How does a small protein get a grip on a surface where greasy side chains, charged groups and exposed backbone lie side by side? Covering hydrocarbon is generally rewarding, but every polar group covered along with it has to give up water. That is the problem posed by this largely helical site on ribonuclease VapC from Alphaproteobacteria.

Here is the target: MSIYIDTSVLVAALTNEAETDRMQSWLASQNPDVLYVSDWVATEFSSALSIKLRTGQITVADRANALALFTRLSAESFQILPVTTQQFRAAARFSDQYTLGLRAGDALHLAVCADHGATLCTLDKRLAEAGPNIGINTKLL

And here is our starting design, a minibinder of 91 residues: GLSPGEREEREEEESRRKHLLLRMNFKTFEAIQLITAFLRENGYGIPITEEDVKRFLRGYLEQYFSDEEIQEEILDLLTSWAYSLVESRKQ

Predicted complex (target, then binder):
């Protein structure tokens, strides 16, 4: 079974958060052949770390370490999915379902998952609840 | 070419290697955090060599992986990575 992890999982695993140990253990137990991220996750991860740095939640060195680990995991362990024009268009259609409360970035995660038949694994409760309403399997970690 | 059984066996070996590296990468990251915490508590001026990092990393990984899993080539690559990050903390 293919799983897709969103940015929340990586931020928790690679920076000091309440869920860090649990997320690292969970990730380490997964079969990397079916463990997906997308190029959108890379963008969001860099952005999230920049926000944490600006708000004093992490140091310059913490950010460098987190980026280095993400780069290594991306090269050696994760299956990296490109994001296509069709997926951007699907994400827009998902976002049109206004009652789901989807942020644009989250809708894009769902669009990538839809194309690959992957289960979206996330720490975001709203995203995990929204996916089934558009036929996408989710797992709140 | 390879028989179906040989292809399946090679694919399983590659999957096990990827899974091993995933686990080792996270444990190496834990080791880097421990070394960094030590330096923070005792001062970043303490000289720590790449050999010191390798010795610590080997001891840490041996708690979770067998000698056969901790191949010297893998340990050298992980050490180079860990040392690079530890040194970046001195800036």
């Amino acid at each position: 079974m293919s799983i897709y992890i969103d940015t929340s999982v990586l931020v928790a695993a690679l920076t000091n958060e309440a869920e860090t140990d649990r997320m690292q253990s969970w990730l380490a137990s997964q079969n990397p052949d079916v463990l997906y991220v997308s190029d959108w996750v890379a963008t969001e991860f860099s952005s999230a770390l920049s926000i944490k740095l600006r708000t004093g939640q992490i140091t310059v060195a913490d950010r460098a370490n987190a980026l280095a680990l993400f780069t290594r995991l991306s090269a050696e362990s994760f299956q990296i999915l490109p994001v296509t024009t069709q997926q951007f268009r699907a994400a827009a259609r998902f976002s049109d379902q206004y009652t789901l409360g989807l942020r644009a970035g989250d809708a894009l995660h769902l669009a990538v998952c839809a194309d690959h038949g992957a289960t979206l694994c996330t720490l975001d409760k709203r995203l995990a609840e929204a996916g089934p309403n558009i036929g996408i399997n989710t797992k709140l970690l | 070419g390879l028989s179906p059984g040989e292809r399946e066996e090679r694919e399983e070996e590659e999957s096990r290697r990827k899974h091993l590296l995933l686990r080792m990468n996270f444990k190496t990251f834990e080791a880097i955090q421990l070394i960094t915490a030590f330096l923070r508590e005792n001062g970043y001026g303490i000289p720590i060599t790449e050999e010191d990092v390798k010795r610590f990393l080997r001891g840490y990984l041996e708690q979770y992986f067998s000698d056969e899993e901790i191949q010297e080539e893998i340990l050298d690559l992980l050490t180079s990575w860990a040392y690079s990050l530890v040194e970046s903390r001195k800036q």

All the structures and binding outcomes that follow are computed predictions, and none has been measured. The binder meets the target with its first and third helices. Each trial makes one mutation in the best design so far, which we call the reference, and only an improvement is carried forward.

We begin on helix 1 with H19M. The binder's histidine hydrogen-bonds to the backbone of target A28 and rests against P32. With methionine, the design is expected to be a weaker binder. Its placement is too uncertain to read contacts from, though methionine's inability to donate a side-chain hydrogen bond is a plausible cause.

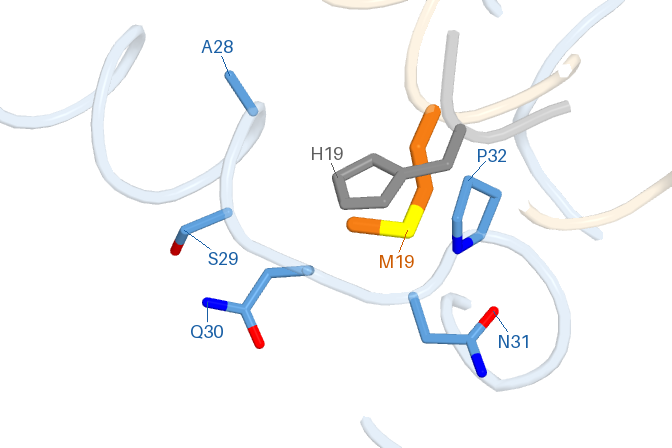
H19M is shown near target A28 and P32, with the old side chain in gray, the new one in orange and target residues in blue. Here and below, any dashes link polar atoms that lie close in one sampled model; the text follows the consensus of the predictions, so the two can differ.

Two turns along the helix, we try F26L. The phenylalanine spreads across target Q24, L27, A28, L69 and L73. The modelled interface improves, and this becomes the reference. Leucine touches only target L27 and A28, while binder L22 shifts from target A28 to P32. The contacts alone do not explain the gain; perhaps the smaller side chain lets the helix settle more comfortably.

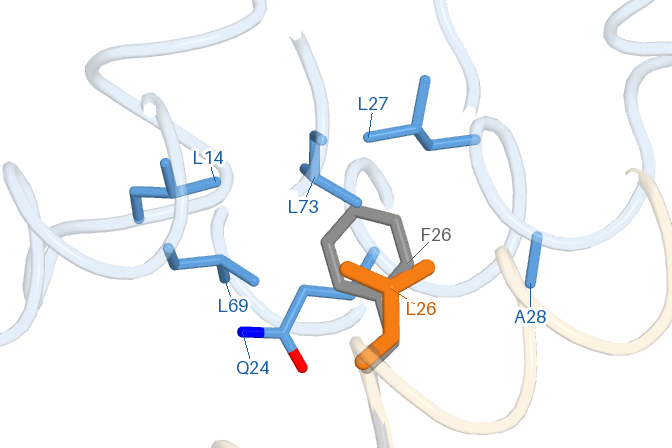
F26L is shown among target Q24, L27, A28, L69 and L73.

Next comes K18H, also on helix 1, where lysine lies against target P32 and forms a salt bridge with D33. The calculation disfavors this mutation. Histidine still meets target P32, adds contact with S77, and hydrogen-bonds to D33 and to the backbone of E76 and S77. But histidine is mostly neutral, and these additions apparently fail to repay the lost charge pair.

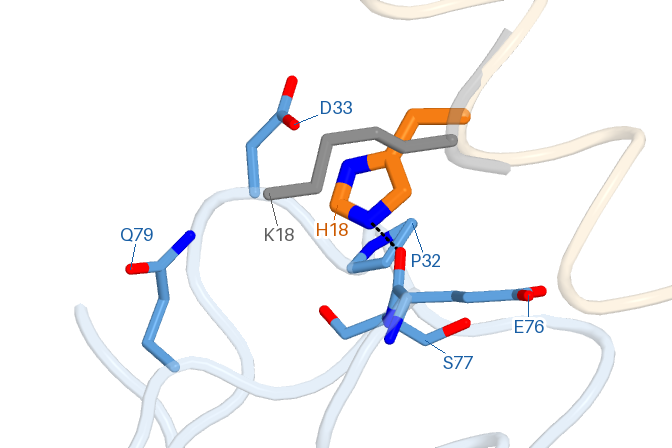
K18H is shown with target P32, D33, E76 and S77.

With H19Q we return to the histidine that contacts the target's A28 backbone and P32. Predicted affinity is about the same, so the reference keeps histidine. Glutamine stays against target P32 and hydrogen-bonds to the backbone of S29 and Q30, while binder S15 gains a hydrogen bond to target N31. It seems that one way of engaging this stretch of backbone can stand in for another.

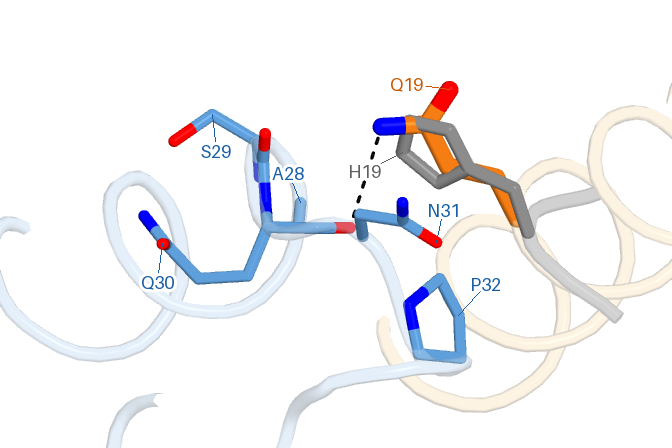
H19Q is shown beside the target segment from A28 to P32.

Now consider L26M, which replaces the leucine seated against target L27 and A28. The modelled interaction gets much weaker, and no reliable bound arrangement emerges. Both residues are hydrophobic and similar in size, so we might infer that leucine's branched shape fits better than a longer, more flexible chain.

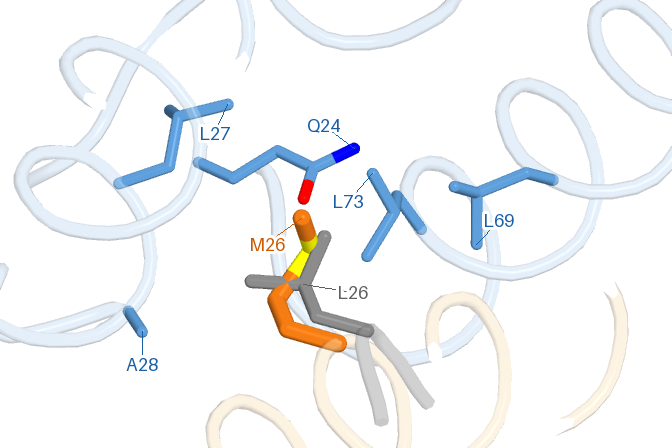
L26M is shown with target Q24, L27, A28, L69 and L73.

One residue earlier, N25Y changes an asparagine that touches target R72 and hydrogen-bonds to E76. This is expected to reduce affinity. Tyrosine preserves both interactions and also lies against target L69, L73 and E76, so the contacts offer no clear explanation. Possibly the large ring is costly to accommodate between the helices.

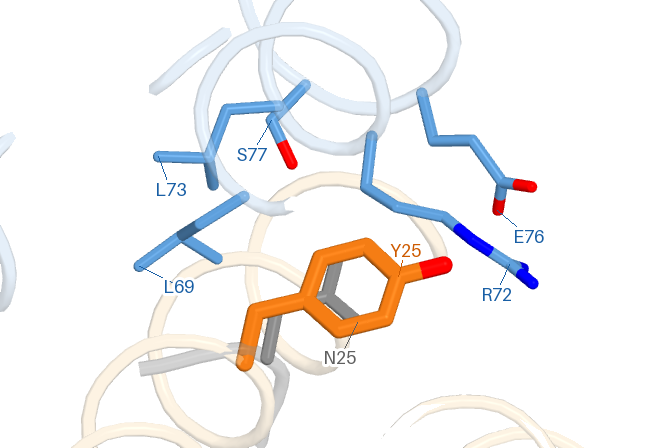
N25Y is shown with target L69, R72, L73 and E76.

K18Q puts an amide in place of the lysine that touches target P32 and pairs with D33. The result is expected to be a much weaker binder, and the calculation cannot place it with confidence. Glutamine can form hydrogen bonds but carries no charge, which again points to the salt bridge as the likely loss.

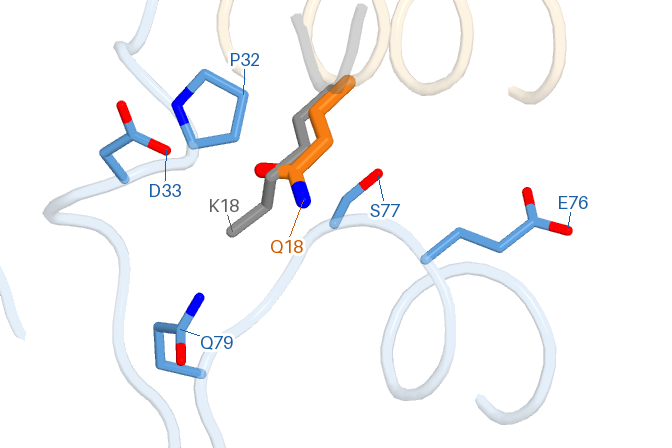
K18Q is shown near target P32, D33, E76 and S77.

What about H19L, at the histidine that bonds to the backbone of target A28 and leans on P32? The modelled interface deteriorates. Leucine retains the proline contact but has no hydrogen bond to offer. Taken with methionine and glutamine, this suggests that the position needs a polar group able to reach the target's backbone.

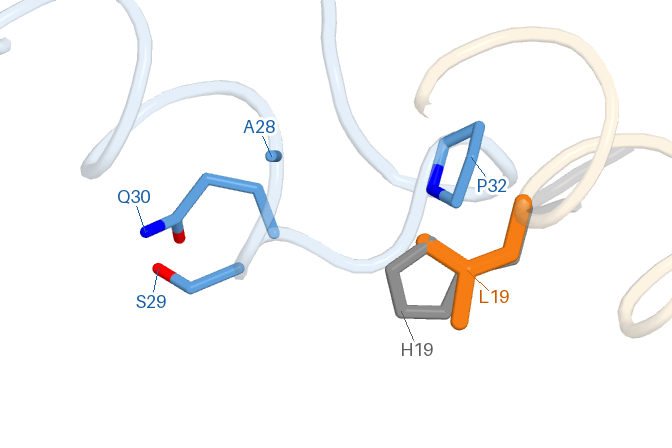
H19L is shown with target A28, S29, Q30 and P32.

We cross to helix 3 for L77D, where the binder's leucine only grazes target R72. The calculation favors the mutation, and it joins F26L in the reference. Aspartate forms a salt bridge with that arginine, although it also sits near the negative charge of target E76. Presumably the attraction outweighs the repulsion, and little is lost with the leucine.

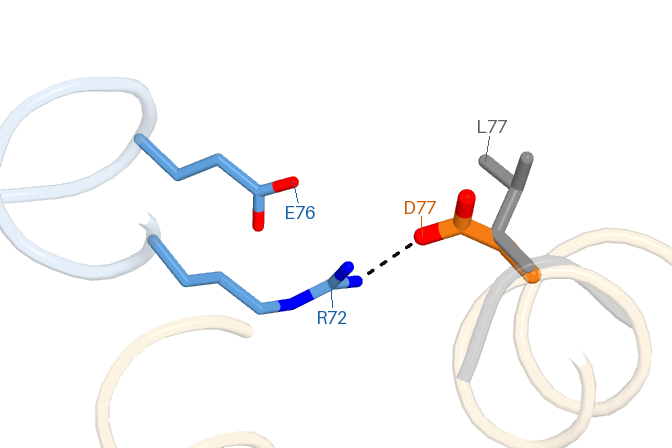
L77D is shown beside target R72 and E76.

Back on helix 1, E30M alters a glutamate that makes only glancing contact with target Q24. The modelled interaction is essentially unchanged, and glutamate stays. Methionine engages that glutamine just as lightly, and although binder W81 picks up contact with target A68, no clear benefit follows. This position is probably too peripheral for the swap to matter.

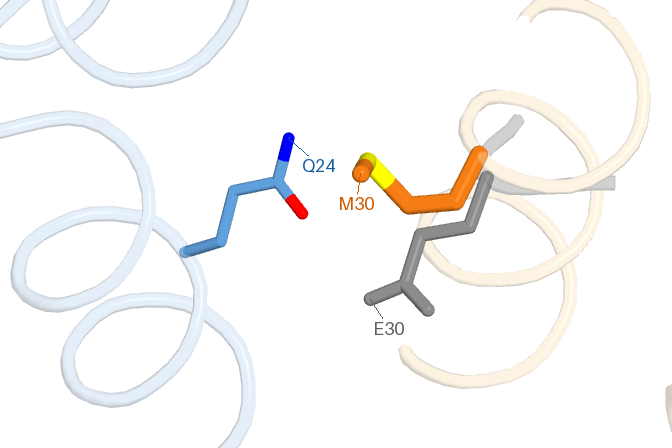
E30M is shown next to target Q24.

L22G takes us to the middle of helix 1's binding face, where leucine sits against target P32 and S77. This mutation is expected to reduce affinity sharply, and it leaves no trustworthy picture of the complex. Glycine both removes a hydrophobic side chain and tends to loosen a helix; either effect could be responsible.

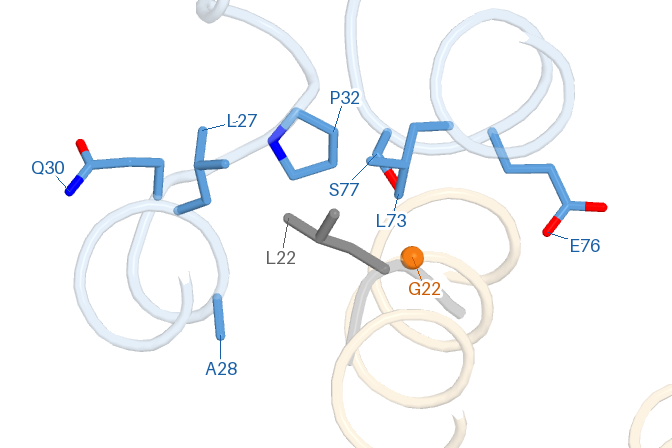
L22G is shown among target L27, A28, P32, L73 and S77.

In L26Y, tyrosine replaces the leucine that contacts target L27 and A28. The calculation strongly disfavors it. The ring turns instead to target Q24, L69 and L73. Meanwhile binder H19 loses its hydrogen bond to the backbone of target A28, and binder L22 comes away from target P32. The likely reading is that a bulky ring with a polar tip disturbs the seating of its neighbors along the helix.

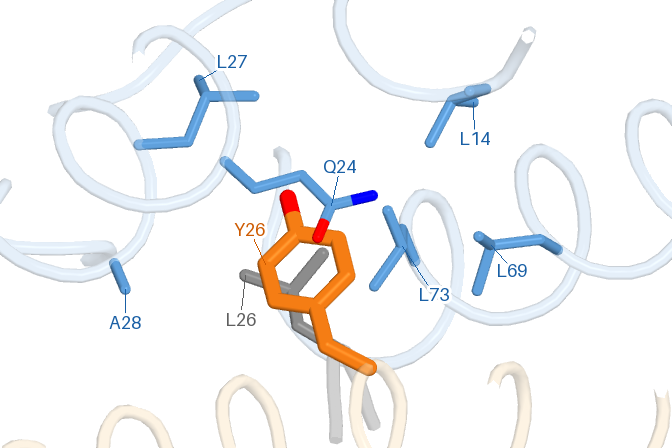
L26Y is shown with target Q24, L27, A28, L69 and L73.

Then we have K18M, again at the lysine that meets target P32 and D33. The modelled interaction gets weaker. Methionine mimics lysine's hydrocarbon stem and keeps the proline contact, but the salt bridge is gone. The stem alone appears to do only part of the job.

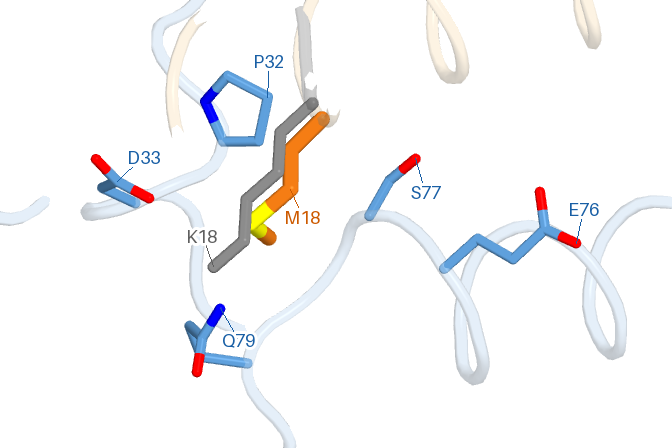
K18M is shown near target P32, D33, E76 and S77.

Farther along helix 1, F29V changes a phenylalanine that lies against target N65 and L69. The modelled interface deteriorates greatly. Valine reaches only the leucine. Binder H19 trades its backbone hydrogen bond at target A28 for contact with N31, and binder N25 no longer rests on target R72. The ring probably fills a space that valine cannot, and in doing so helps position the whole helix.

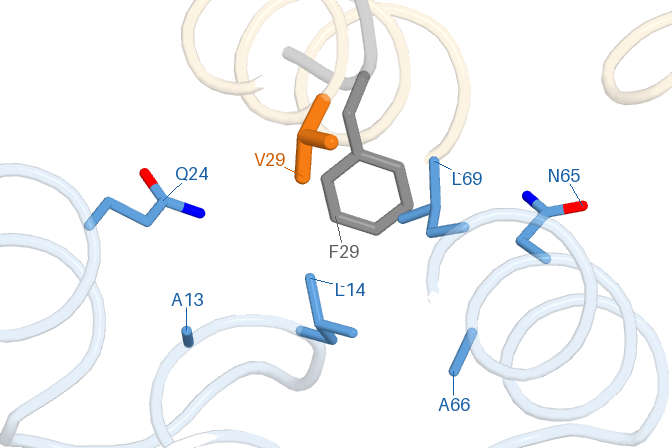
F29V is shown with target L14, N65, A66 and L69.

Near the end of helix 3 comes R89A. In the current reference, this arginine touches target A61, without the salt bridge to target D62 that it has in the starting design. The mutation is expected to enhance affinity, and we carry it forward. Alanine merely brushes target A61, so no new contact accounts for the gain. It may help to shed a long, flexible charged group that lacks a steady partner.

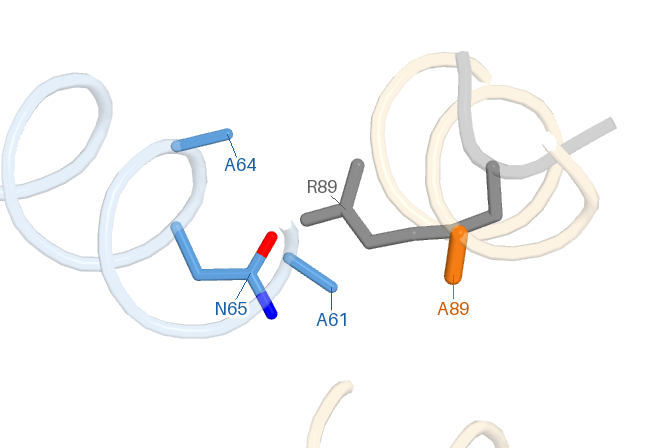
R89A is shown beside target A61, A64 and N65.

L26H revisits the leucine resting on target L27 and A28. This design is expected to be a far weaker binder. Histidine contacts target L27 and L73, and binder L22 gains contact with target A28. A polar ring in these largely hydrophobic surroundings probably gives up water without receiving a hydrogen bond in return.

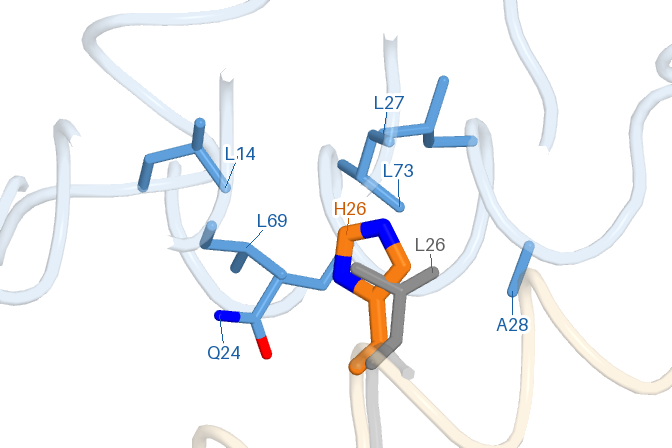
L26H is shown among target L27, A28, L69 and L73.

With K18R, arginine takes over from the lysine that lies along target P32 and pairs with D33. The calculation has no real preference, so lysine remains. Arginine loses the proline contact but keeps the salt bridge. Of the replacements tried here, it alone is reliably positive and it alone matches lysine, which supports charge as the important feature.

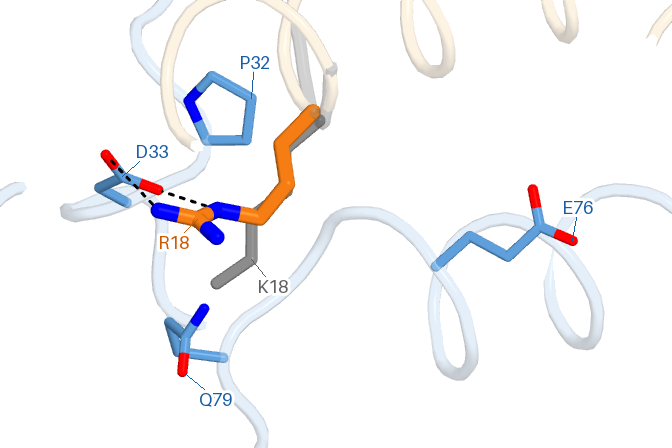
K18R is shown with target P32, D33, E76 and Q79.

L21I moves a methyl branch on a helix 1 residue that scarcely reaches target E76. The modelled interaction gets stronger, and isoleucine enters the reference. It now sits squarely against that glutamate. Since the two side chains have the same composition, the gain most likely comes from shape; even a charged residue has a hydrocarbon stem to lean on.

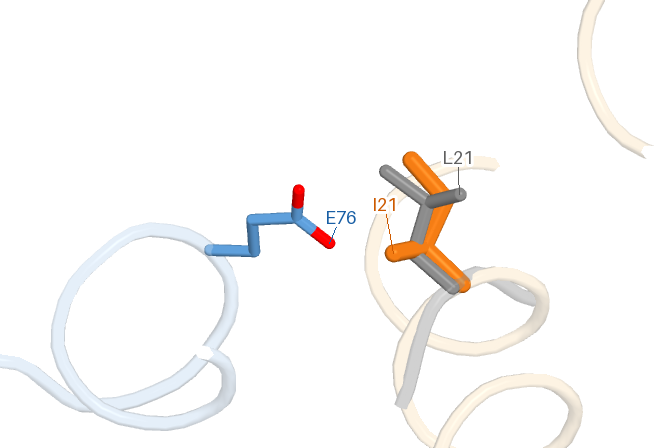
L21I is shown next to target E76.

Q33N shortens a helix 1 glutamine that has no persistent contact with the target. The modelled interface improves, and the mutation is kept. Asparagine hydrogen-bonds to target N65, as binder T36 now does too, and binder R40 comes against target T59. The shorter amide seems to let this end of the helix engage the target more closely.

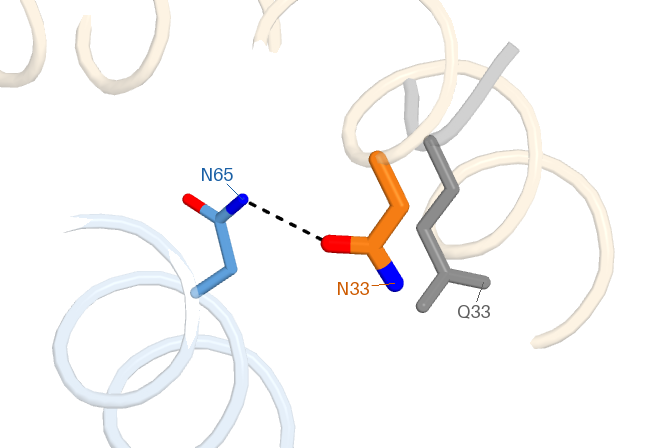
Q33N is shown beside target N65.

That gives us the best design of the series, which combines F26L, L77D, R89A, L21I and Q33N. It is expected to be a much stronger binder than the starting design, and its interface is predicted with confidence.

Its sequence is: GLSPGEREEREEEESRRKHLILRMNLKTFEAINLITAFLRENGYGIPITEEDVKRFLRGYLEQYFSDEEIQEEILDDLTSWAYSLVESAKQ

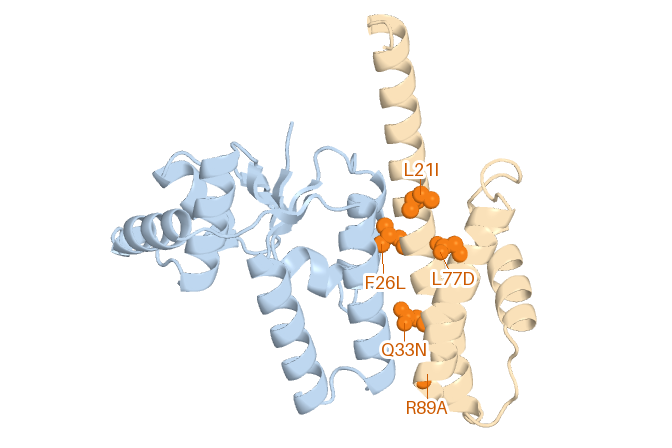
The whole final complex is shown with the target in pale blue, the binder in pale orange and the side chains that differ from the start as orange spheres.

So what does this target want from a binder? The predictions favor a hydrophobic ridge on helix 1 with carefully matched sizes: binder L22 against target P32 and S77, binder L26 against target L27 and A28, and the ring of binder F29 against target L14, N65, A66 and L69. Beside that ridge, isoleucine is preferred to leucine at binder position 21. On helix 3, binder W81 and L85 add further contact, though no trial tests them.

Around this center, the predictions favor polar groups with definite partners. The binder does best with a positive charge at 18 for target D33, histidine or glutamine at 19 for the target's backbone, a short amide at 33 for target N65, and aspartate at 77 for target R72. At binder position 89, a small alanine is favored over arginine.

By the same predictions, we should avoid neutralizing binder position 18, making 19 purely hydrophobic, shrinking 22 or 29, placing tyrosine at 25, or trading the leucine at 26 for a ring or for methionine. In these models, a side chain that fits its place and has the appropriate partner is worth more than one that simply touches more of the target.